# Side-chain swaps in a minibinder against thioredoxin

The target is thioredoxin: MAIEATPANFDEQLGGPMTLVDFWADWCGPCKIMAPVLEQLEQEFGDRIKFVQFDVEQSETIPQRYKVMSIPSLVLFKDGVAKEKVTGIYPKEKLAHYLNRKLAEEK

The starting binder is: GEEELKEFVKFLEELAKEYIEELKELAPGFRLFSENAKIRLAKMTLNVIKEFSDEEIEEEVKQQKDVMSEKELKAMKEVLKRMRDFARR

This is the structural model for those sequences.
């Protein structure tokens, strides 16, 4: 299960070697399409990538800090530093391939 | 203000129709937002895109390179520039 971050603990959640943060909101229809995809990805990658979700309604400043202009957006952090952002709806297989590539690049 | 956001939503609706074939990961998704949700999304987008330099637009597009085709990346670049032009009016 993805960790639900708050503004107060957001930076704490980024403490591992690789973290994927899902920026979402209840009013975001496309986010509901991506939710089961991300759940499946966590089952596959959760031992190597920390999955975090952040409801953008909690803060205007945190999404802006990472230049999140649309949702759903996935921001990949390496050692607490934002490296890439992917926006939109993608099938599980495409995102799994993406994550495998990023894990291989870390090595 | 409020009028600007409604105009921006209308602009985004036209862009989504225009790019429905080129941006299959983004344009259909926009149409899944309710009218109220589109206003909320438009505010997020406007506040960020108006501040983007050309270099930041290039970087935003490049970050999608592993999940989008070259054709999609070119379309995304055009869309981001048009959104920025609108935001700076």
């Amino acid at each position: 299960m993805a960790i639900e971050a708050t503004p107060a603990n957001f930076d704490e959640q980024l403490g591992g070697p690789m973290t994927l943060v899902d920026f979402w909101a209840d009013w975001c229809g496309p986010c509901k399409i991506m939710a089961p995809v991300l759940e499946q990805l966590e089952q596959e990658f959760g031992d190597r990538i920390k999955f975090v979700q952040f409801d953008v309604e909690q803060s205007e400043t945190i999404p802006q800090r990472y230049k999140v202009m649309s949702i759903p957006s996935l921001v990949l952090f390496k050692d607490g530093v934002a490296k890439e952002k992917v926006t939109g709806i993608y099938p599980k297989e495409k995102l799994a391939h993406y994550l495998n590539r990023k894990l291989a690049e870390e090595k | 203000g409020e009028e600007e956001l409604k105009e921006f939503v209308k602009f985004l609706e036209e862009l989504a129709k225009e790019y429905i074939e080129e941006l299959k990961e983004l344009a259909p998704g926009f149409r899944l937002f309710s009218e109220n949700a589109k206003i909320r999304l438009a505010k997020m987008t406007l506040n960020v895109i108006k501040e983007f330099s050309d270099e930041e637009i290039e970087e935003e597009v490049k970050q999608q390179k592993d999940v989008m085709s070259e054709k999609e990346l070119k379309a995304m670049k055009e869309v981001l520039k048009r959104m920025r032009d609108f935001a700076r009016r």

All structures and binding effects described here are computed, not measured.

## Trial 1: glutamine 64 to histidine

Histidine replaces binder Gln64, a fourth-helix residue that touches target Val86 and hydrogen-bonds to Tyr90 and the Thr87 backbone. The swap is predicted to strengthen binding and enters the working design. His64 keeps the Val86 and Thr87 contacts but loses the Tyr90 bond. Its rigid ring may suit this strand, although the contacts alone do not explain the gain.

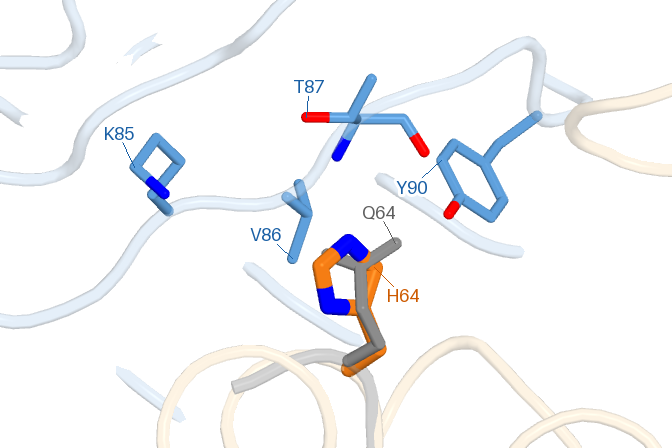
Glutamine 64 to histidine, with the old side chain gray, the new one orange, and target Lys85, Val86, Thr87 and Tyr90 blue. Here and below, any dashes link polar atoms that lie close in one sampled model; some don't hold up in repeat predictions, and the text doesn't count them.

## Trial 2: methionine 68 to valine

Binder Met68, a loop residue that only grazes target Thr87 and Tyr90, becomes valine. This variant underperforms the working design in silico and is dropped. Val68 rests against Tyr90, but binder Glu25 loses its backbone hydrogen bond to target Ile89. The branched side chain may shift the loop and disturb neighboring contacts.

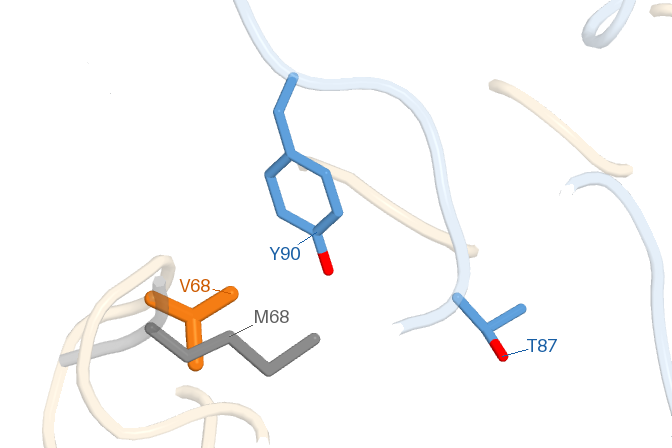
Methionine 68 to valine, beside target Thr87 and Tyr90.

## Trial 3: leucine 26 to glutamine

Glutamine takes the place of Leu26, which lies against target Thr87 from a binder loop. Predicted binding is essentially unchanged, and leucine stays. Gln26 touches target Gly88 and hydrogen-bonds to the Ile89 backbone, while binder Glu25 loses its own bond to Ile89. The gain and loss plausibly cancel.

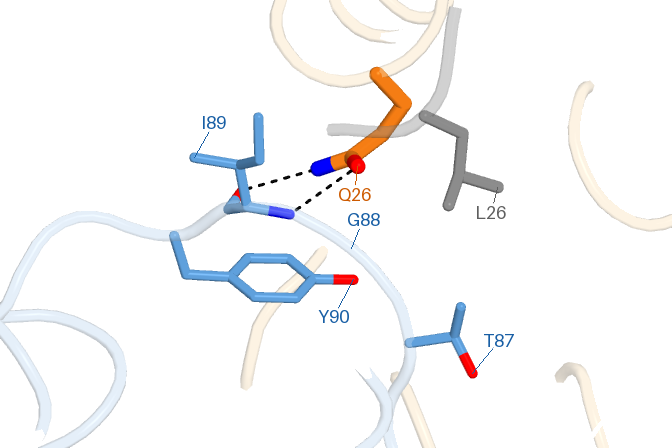
Leucine 26 to glutamine, with target Thr87, Gly88, Ile89 and Tyr90.

## Trial 4: alanine 37 to leucine

In the binder's third helix, Ala37 touches target Trp27 and is swapped for leucine. The change is expected to reduce affinity sharply and is not kept. Leu37 still meets Trp27 but finds no new partner. The contacts show no clear cause; one possibility is that a helix this close to the indole ring has room for little more than a methyl group.

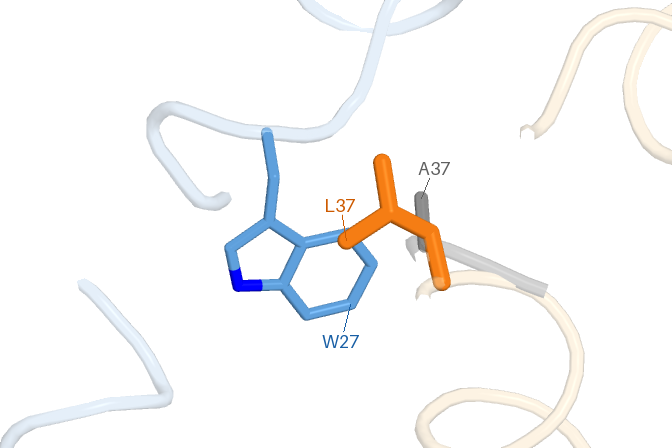
Alanine 37 to leucine, next to target Trp27.

## Trial 5: lysine 65 to leucine

Binder Lys65, a loop residue near the similarly charged target Lys102, becomes leucine. The swap is predicted to be harmful, so lysine remains. Leu65 removes the apparent repulsion but makes no lasting contact with the target. A hydrophobic group probably suits this charged neighborhood, which includes target Glu84, less well than a positive one.

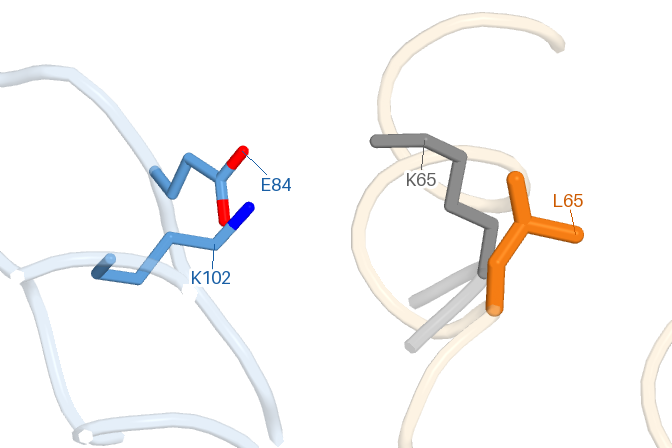
Lysine 65 to leucine, with target Glu84 and Lys102.

## Trial 6: phenylalanine 33 to arginine

Arginine replaces Phe33, whose ring reaches from a binder loop to cover target Trp27, Cys28 and Pro30. Binding is predicted to weaken, and the swap is discarded. Arg33 does not settle on the target, and binder Leu26 and Leu32 lose contacts while binder Pro28 gains some. This nonpolar patch seems to prefer an aromatic ring to a charge.

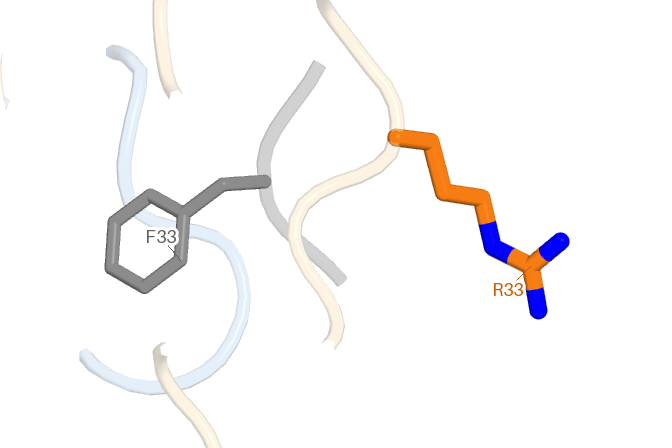
Phenylalanine 33 to arginine, with the old binder superimposed on the new pose.

## Trial 7: alanine 37 to leucine, methionine 44 to tryptophan, isoleucine 49 to threonine

All three swaps fall in the binder's third helix. Ala37 touches target Trp27, Met44 spans target Val56, Pro63, Met69, Ser70 and Ile71, and Ile49 meets target Met69. The combination greatly underperforms in silico and is dropped. Leu37 leaves Trp27, Trp44 turns toward target Glu60 and Gln64, and Thr49 retains Met69. Binder Thr45 also loses its backbone pairing with Met69, suggesting that added bulk displaces the helix. Given trial 4, Leu37 alone could account for the loss.

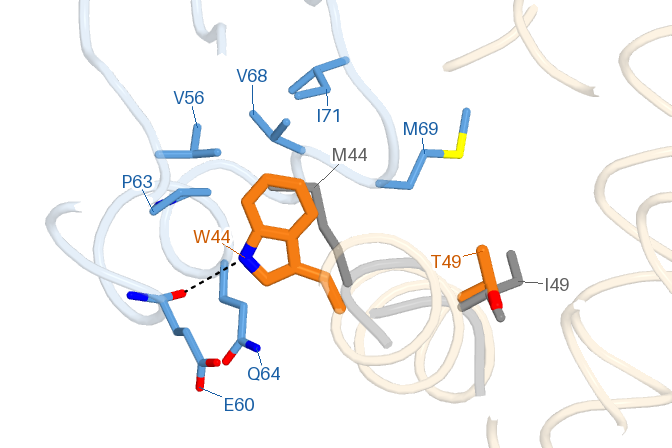
Methionine 44 to tryptophan and isoleucine 49 to threonine, with target residues including Val56, Glu60, Gln64 and Met69.

## Trial 8: leucine 32 to isoleucine, alanine 37 to tyrosine, glutamate 60 to aspartate

Before these swaps, binder Leu32 touches target Pro30, Ala37 touches target Trp27, and binder Glu60 forms a salt bridge with target Lys85. Together they are predicted to diminish binding severely, and none is kept. Tyr37 spreads over target Trp27, Cys28 and Pro30, while binder Phe33 loses the first two and Ile32 disengages. Asp60 preserves the bridge. Tyrosine may crowd out Phe33, although its effect is not isolated.

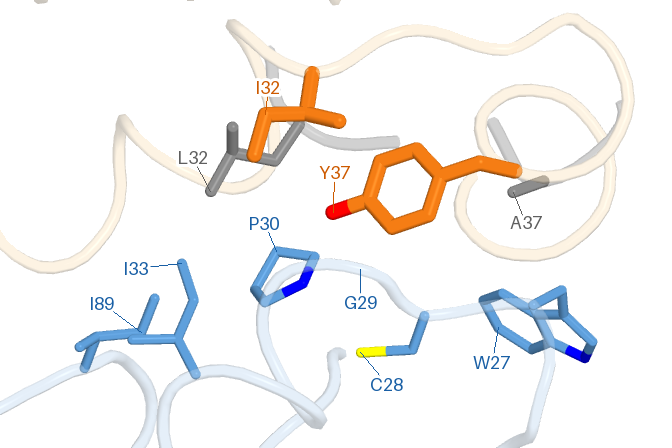
Alanine 37 to tyrosine and leucine 32 to isoleucine, with target residues including Trp27, Cys28 and Pro30.

## Trial 9: glutamate 13 to aspartate, leucine 46 to methionine, lysine 65 to arginine

Binder Glu13 and Leu46, in the first and third helices, have no persistent target partners, and Lys65 lies near target Lys102. Swapping all three is predicted to boost binding, and the variant becomes the working design. Asp13 and Met46 remain off the interface. Arg65, still near Lys102, forms a salt bridge with target Glu84. That pairing is a plausible contributor, but no swap here is tested alone.

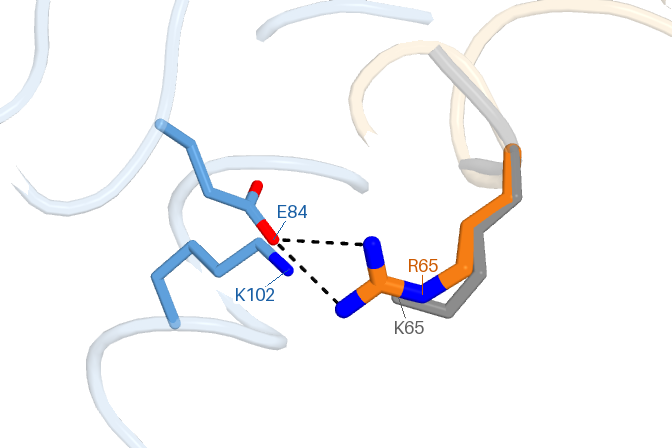
Lysine 65 to arginine, with target Glu84 and Lys102.

## Trial 10: arginine 40 to lysine

Lysine replaces binder Arg40, a third-helix residue that leans on target Trp27 and pairs with Glu57. The swap is predicted to be harmless but brings no gain, so arginine stays. Lys40 reproduces both interactions, suggesting that either long, positively charged side chain can serve.

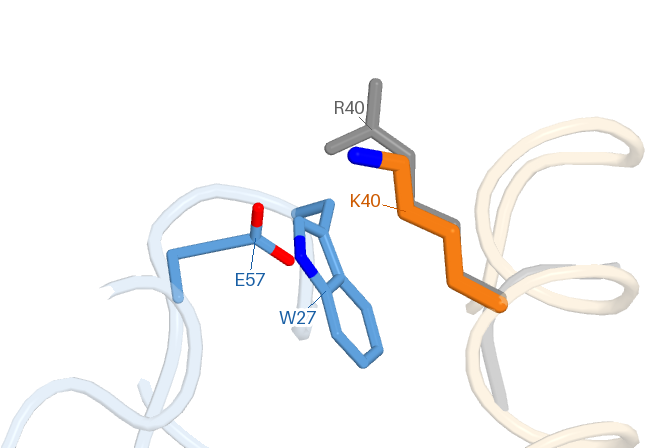
Arginine 40 to lysine, beside target Trp27 and Glu57.

## Trial 11: glycine 29 to isoleucine, phenylalanine 33 to threonine, phenylalanine 52 to valine

Binder Gly29, in the second helix, only brushes target Pro30 and Ile89. In the binder's loops, Phe33 covers target Trp27, Cys28 and Pro30, and Phe52 covers target Lys67 and Met69. These swaps are expected to reduce affinity and are set aside. Ile29 reaches target Pro30 and Pro72, but Thr33 and Val52 both fall out of contact. The lost aromatic surface probably outweighs the addition, with each swap's share unresolved.

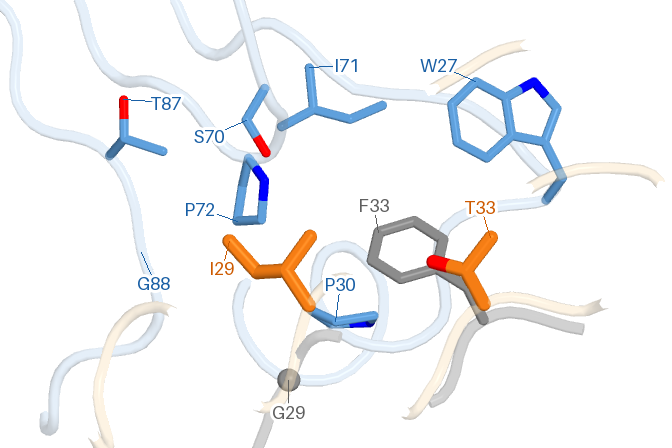
Glycine 29 to isoleucine and phenylalanine 33 to threonine, with target residues including Trp27, Pro30 and Pro72.

## Trial 12: threonine 45 to valine, histidine 64 to glutamine, arginine 65 to lysine

Binder Thr45, in the third helix, hydrogen-bonds to the target Met69 backbone through both its own backbone and its hydroxyl. His64 engages target Val86 and Thr87, and Arg65 pairs with target Glu84. The variant underperforms in silico by a wide margin and is discarded. Val45 touches Met69 but forms neither bond. Binder Gln64 regains its starting contacts, and Lys65 keeps the Glu84 bridge. The missing hydrogen bonds are a likely cost, possibly compounded by reversing the swap from trial 1.

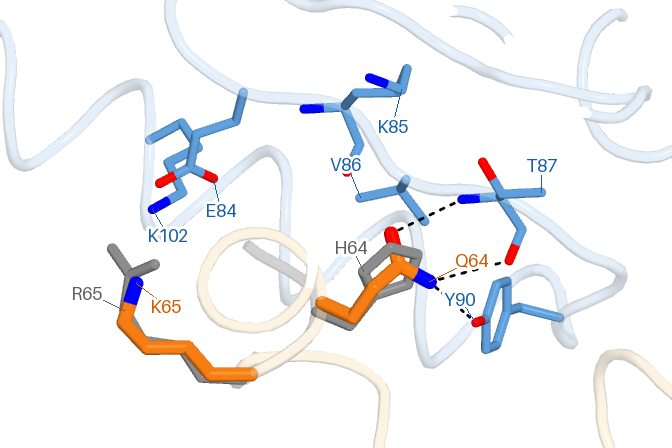
Histidine 64 to glutamine and arginine 65 to lysine, with target residues including Glu84, Val86, Thr87 and Tyr90.

## Trial 13: methionine 44 to leucine, threonine 45 to leucine, glutamine 63 to glutamate

Binder Met44 contacts target Val68 and Met69, Thr45 hydrogen-bonds to Met69, and Gln63 touches target Glu84 while bonding to the Lys85 backbone. The set is predicted to be very harmful and is not adopted. Leu44 retains only Met69. Leu45 keeps the backbone pairing but has no hydroxyl to offer, and Glu63 preserves its contacts while bringing an acid beside Glu84. Losing the threonine hydroxyl may again matter, though any of the three could contribute.

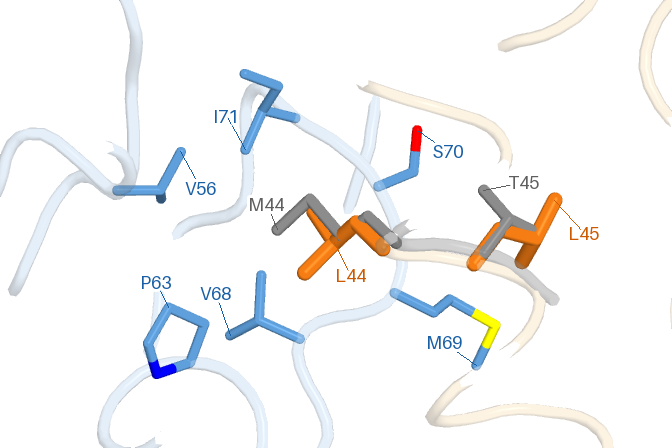
Methionine 44 to leucine and threonine 45 to leucine, with target residues including Val68, Met69 and Ser70.

## Trial 14: phenylalanine 52 to leucine

Binder Phe52, which lies over target Lys67 and Met69, becomes leucine. The two designs perform about equally in silico, and phenylalanine is retained. Leu52 holds only Lys67, while binder Glu60 picks up contact with Met69. An aromatic ring therefore seems dispensable here when a hydrophobic replacement still reaches the target.

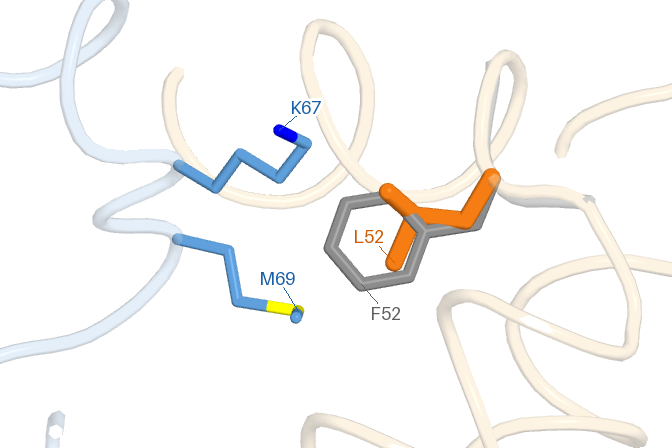
Phenylalanine 52 to leucine, with target Lys67 and Met69.

## Trial 15: glutamine 63 to aspartate

Aspartate replaces Gln63, which reaches from the binder's fourth helix to target Glu84 and the Lys85 backbone. Expected affinity hardly moves, and the working design stands. Asp63 maintains both contacts, though its negative charge lies near Glu84. Binder Asp66 is no longer close to that glutamate, so one repulsion may simply replace another.

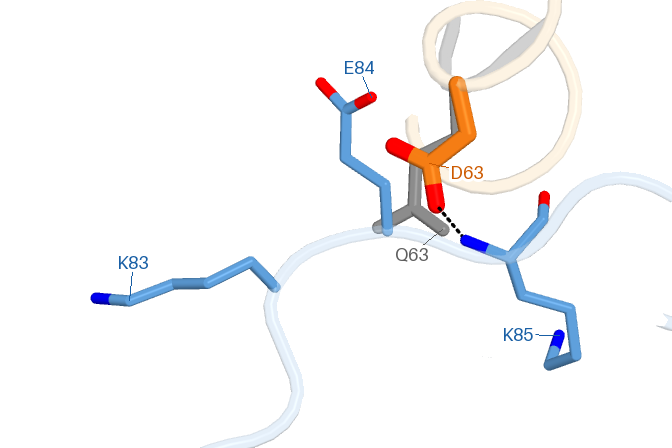
Glutamine 63 to aspartate, alongside target Lys83, Glu84 and Lys85.

## Trial 16: aspartate 13 to glutamate, valine 48 to isoleucine, histidine 64 to phenylalanine

Binder Asp13 is off the interface, Val48 touches target Lys67 and Met69, and His64 meets target Val86 and bonds to the Thr87 backbone. These swaps are predicted to weaken binding and are dropped. Glu13 remains unengaged, and Ile48 adds target Gln64 and Val68. Phe64 lies against Val86 and Thr87, but its ring cannot supply the hydrogen bond. That loss is a plausible cause, although it is not isolated.

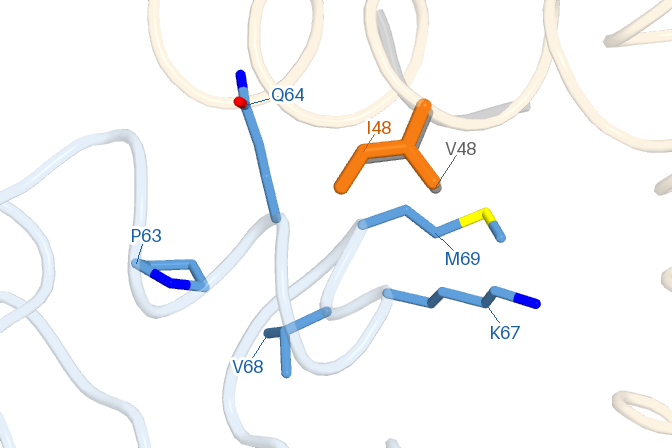
Valine 48 to isoleucine, with target Pro63, Gln64, Lys67, Val68 and Met69.

## Trial 17: glycine 29 to alanine

Binder Gly29, in marginal contact with target Pro30 and Ile89, becomes alanine. The swap is predicted to be neutral and is not carried forward. Ala29 sits against both residues, while binder Leu32 loses touch with the target's Gly29. The added methyl group probably buries too little surface to matter.

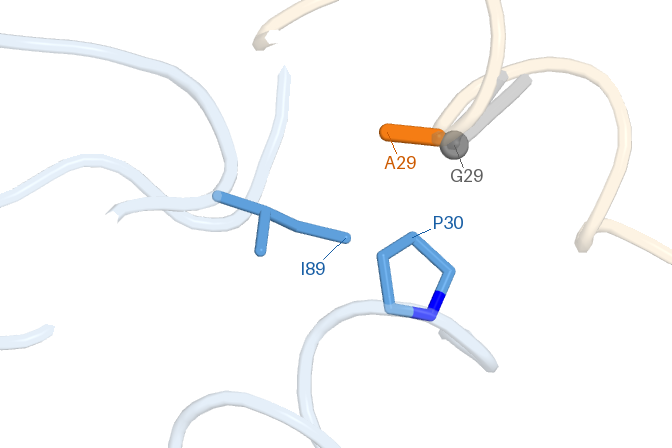
Glycine 29 to alanine, near target Pro30 and Ile89.

## Trial 18: glutamate 25 to serine

Serine replaces binder Glu25, a loop residue that pairs backbones with target Ile89 and touches Tyr90. No appreciable change in binding is predicted, so glutamate stays. Ser25 keeps both interactions, suggesting that this position works largely through its main chain.

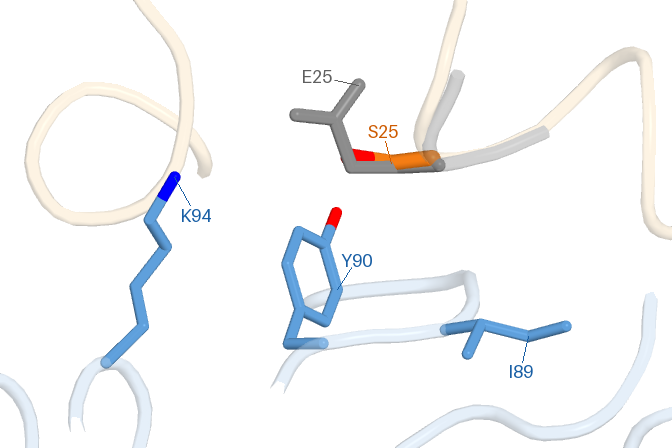
Glutamate 25 to serine, with target Ile89, Tyr90 and Lys94.

## The final design

The best design is the one from trial 9, which outperforms the starting binder in silico. It carries glutamate 13 to aspartate, leucine 46 to methionine, glutamine 64 to histidine and lysine 65 to arginine, and its interface is modelled with confidence.

Its sequence is: GEEELKEFVKFLDELAKEYIEELKELAPGFRLFSENAKIRLAKMTMNVIKEFSDEEIEEEVKQHRDVMSEKELKAMKEVLKRMRDFARR

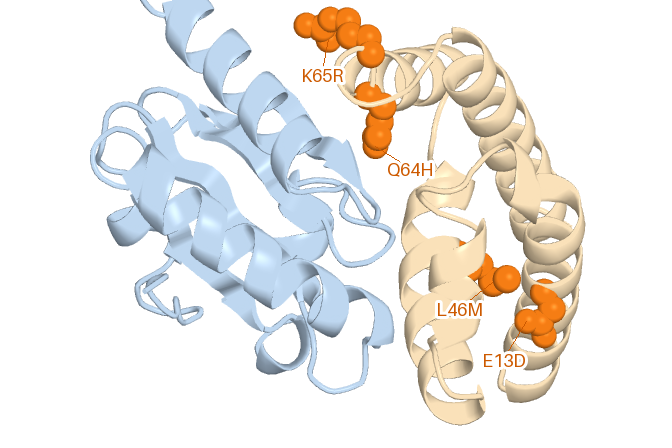
The final complex, with the target pale blue, the binder pale orange and side chains that differ from the start as orange spheres.

## What thioredoxin wants from a binder

Around target Trp27, Cys28 and Pro30, the predictions favor an aromatic ring at binder position 33 and a small residue at 37. Either arginine or lysine at binder position 40 can lie along Trp27 and pair with target Glu57.

At target Met69, the favored design supplies a hydrophobic surround of binder Met44, Val48, Ile49, Phe52 and Leu80, with leucine tolerated at 52. Binder Thr45 hydrogen-bonds to the target backbone there. Both variants lacking it fare far worse in silico, though each carries other swaps.

Along the target strand from Glu84 to Thr87, the predictions favor side chains that hydrogen-bond to the backbone, with histidine preferred to glutamine at binder position 64. They also favor a positive residue at 65, arginine in the best design. Binder Asp66 and Val67 contact the target helix bearing Lys94, Tyr98 and Arg101, but their importance is untested.

The predictions argue against bulk at binder position 37, arginine at 33, leucine at 65 and valine at 68. The single swaps tried at 25, 26, 29 and 63 make little difference, and a new contact alone is no assurance of stronger predicted binding.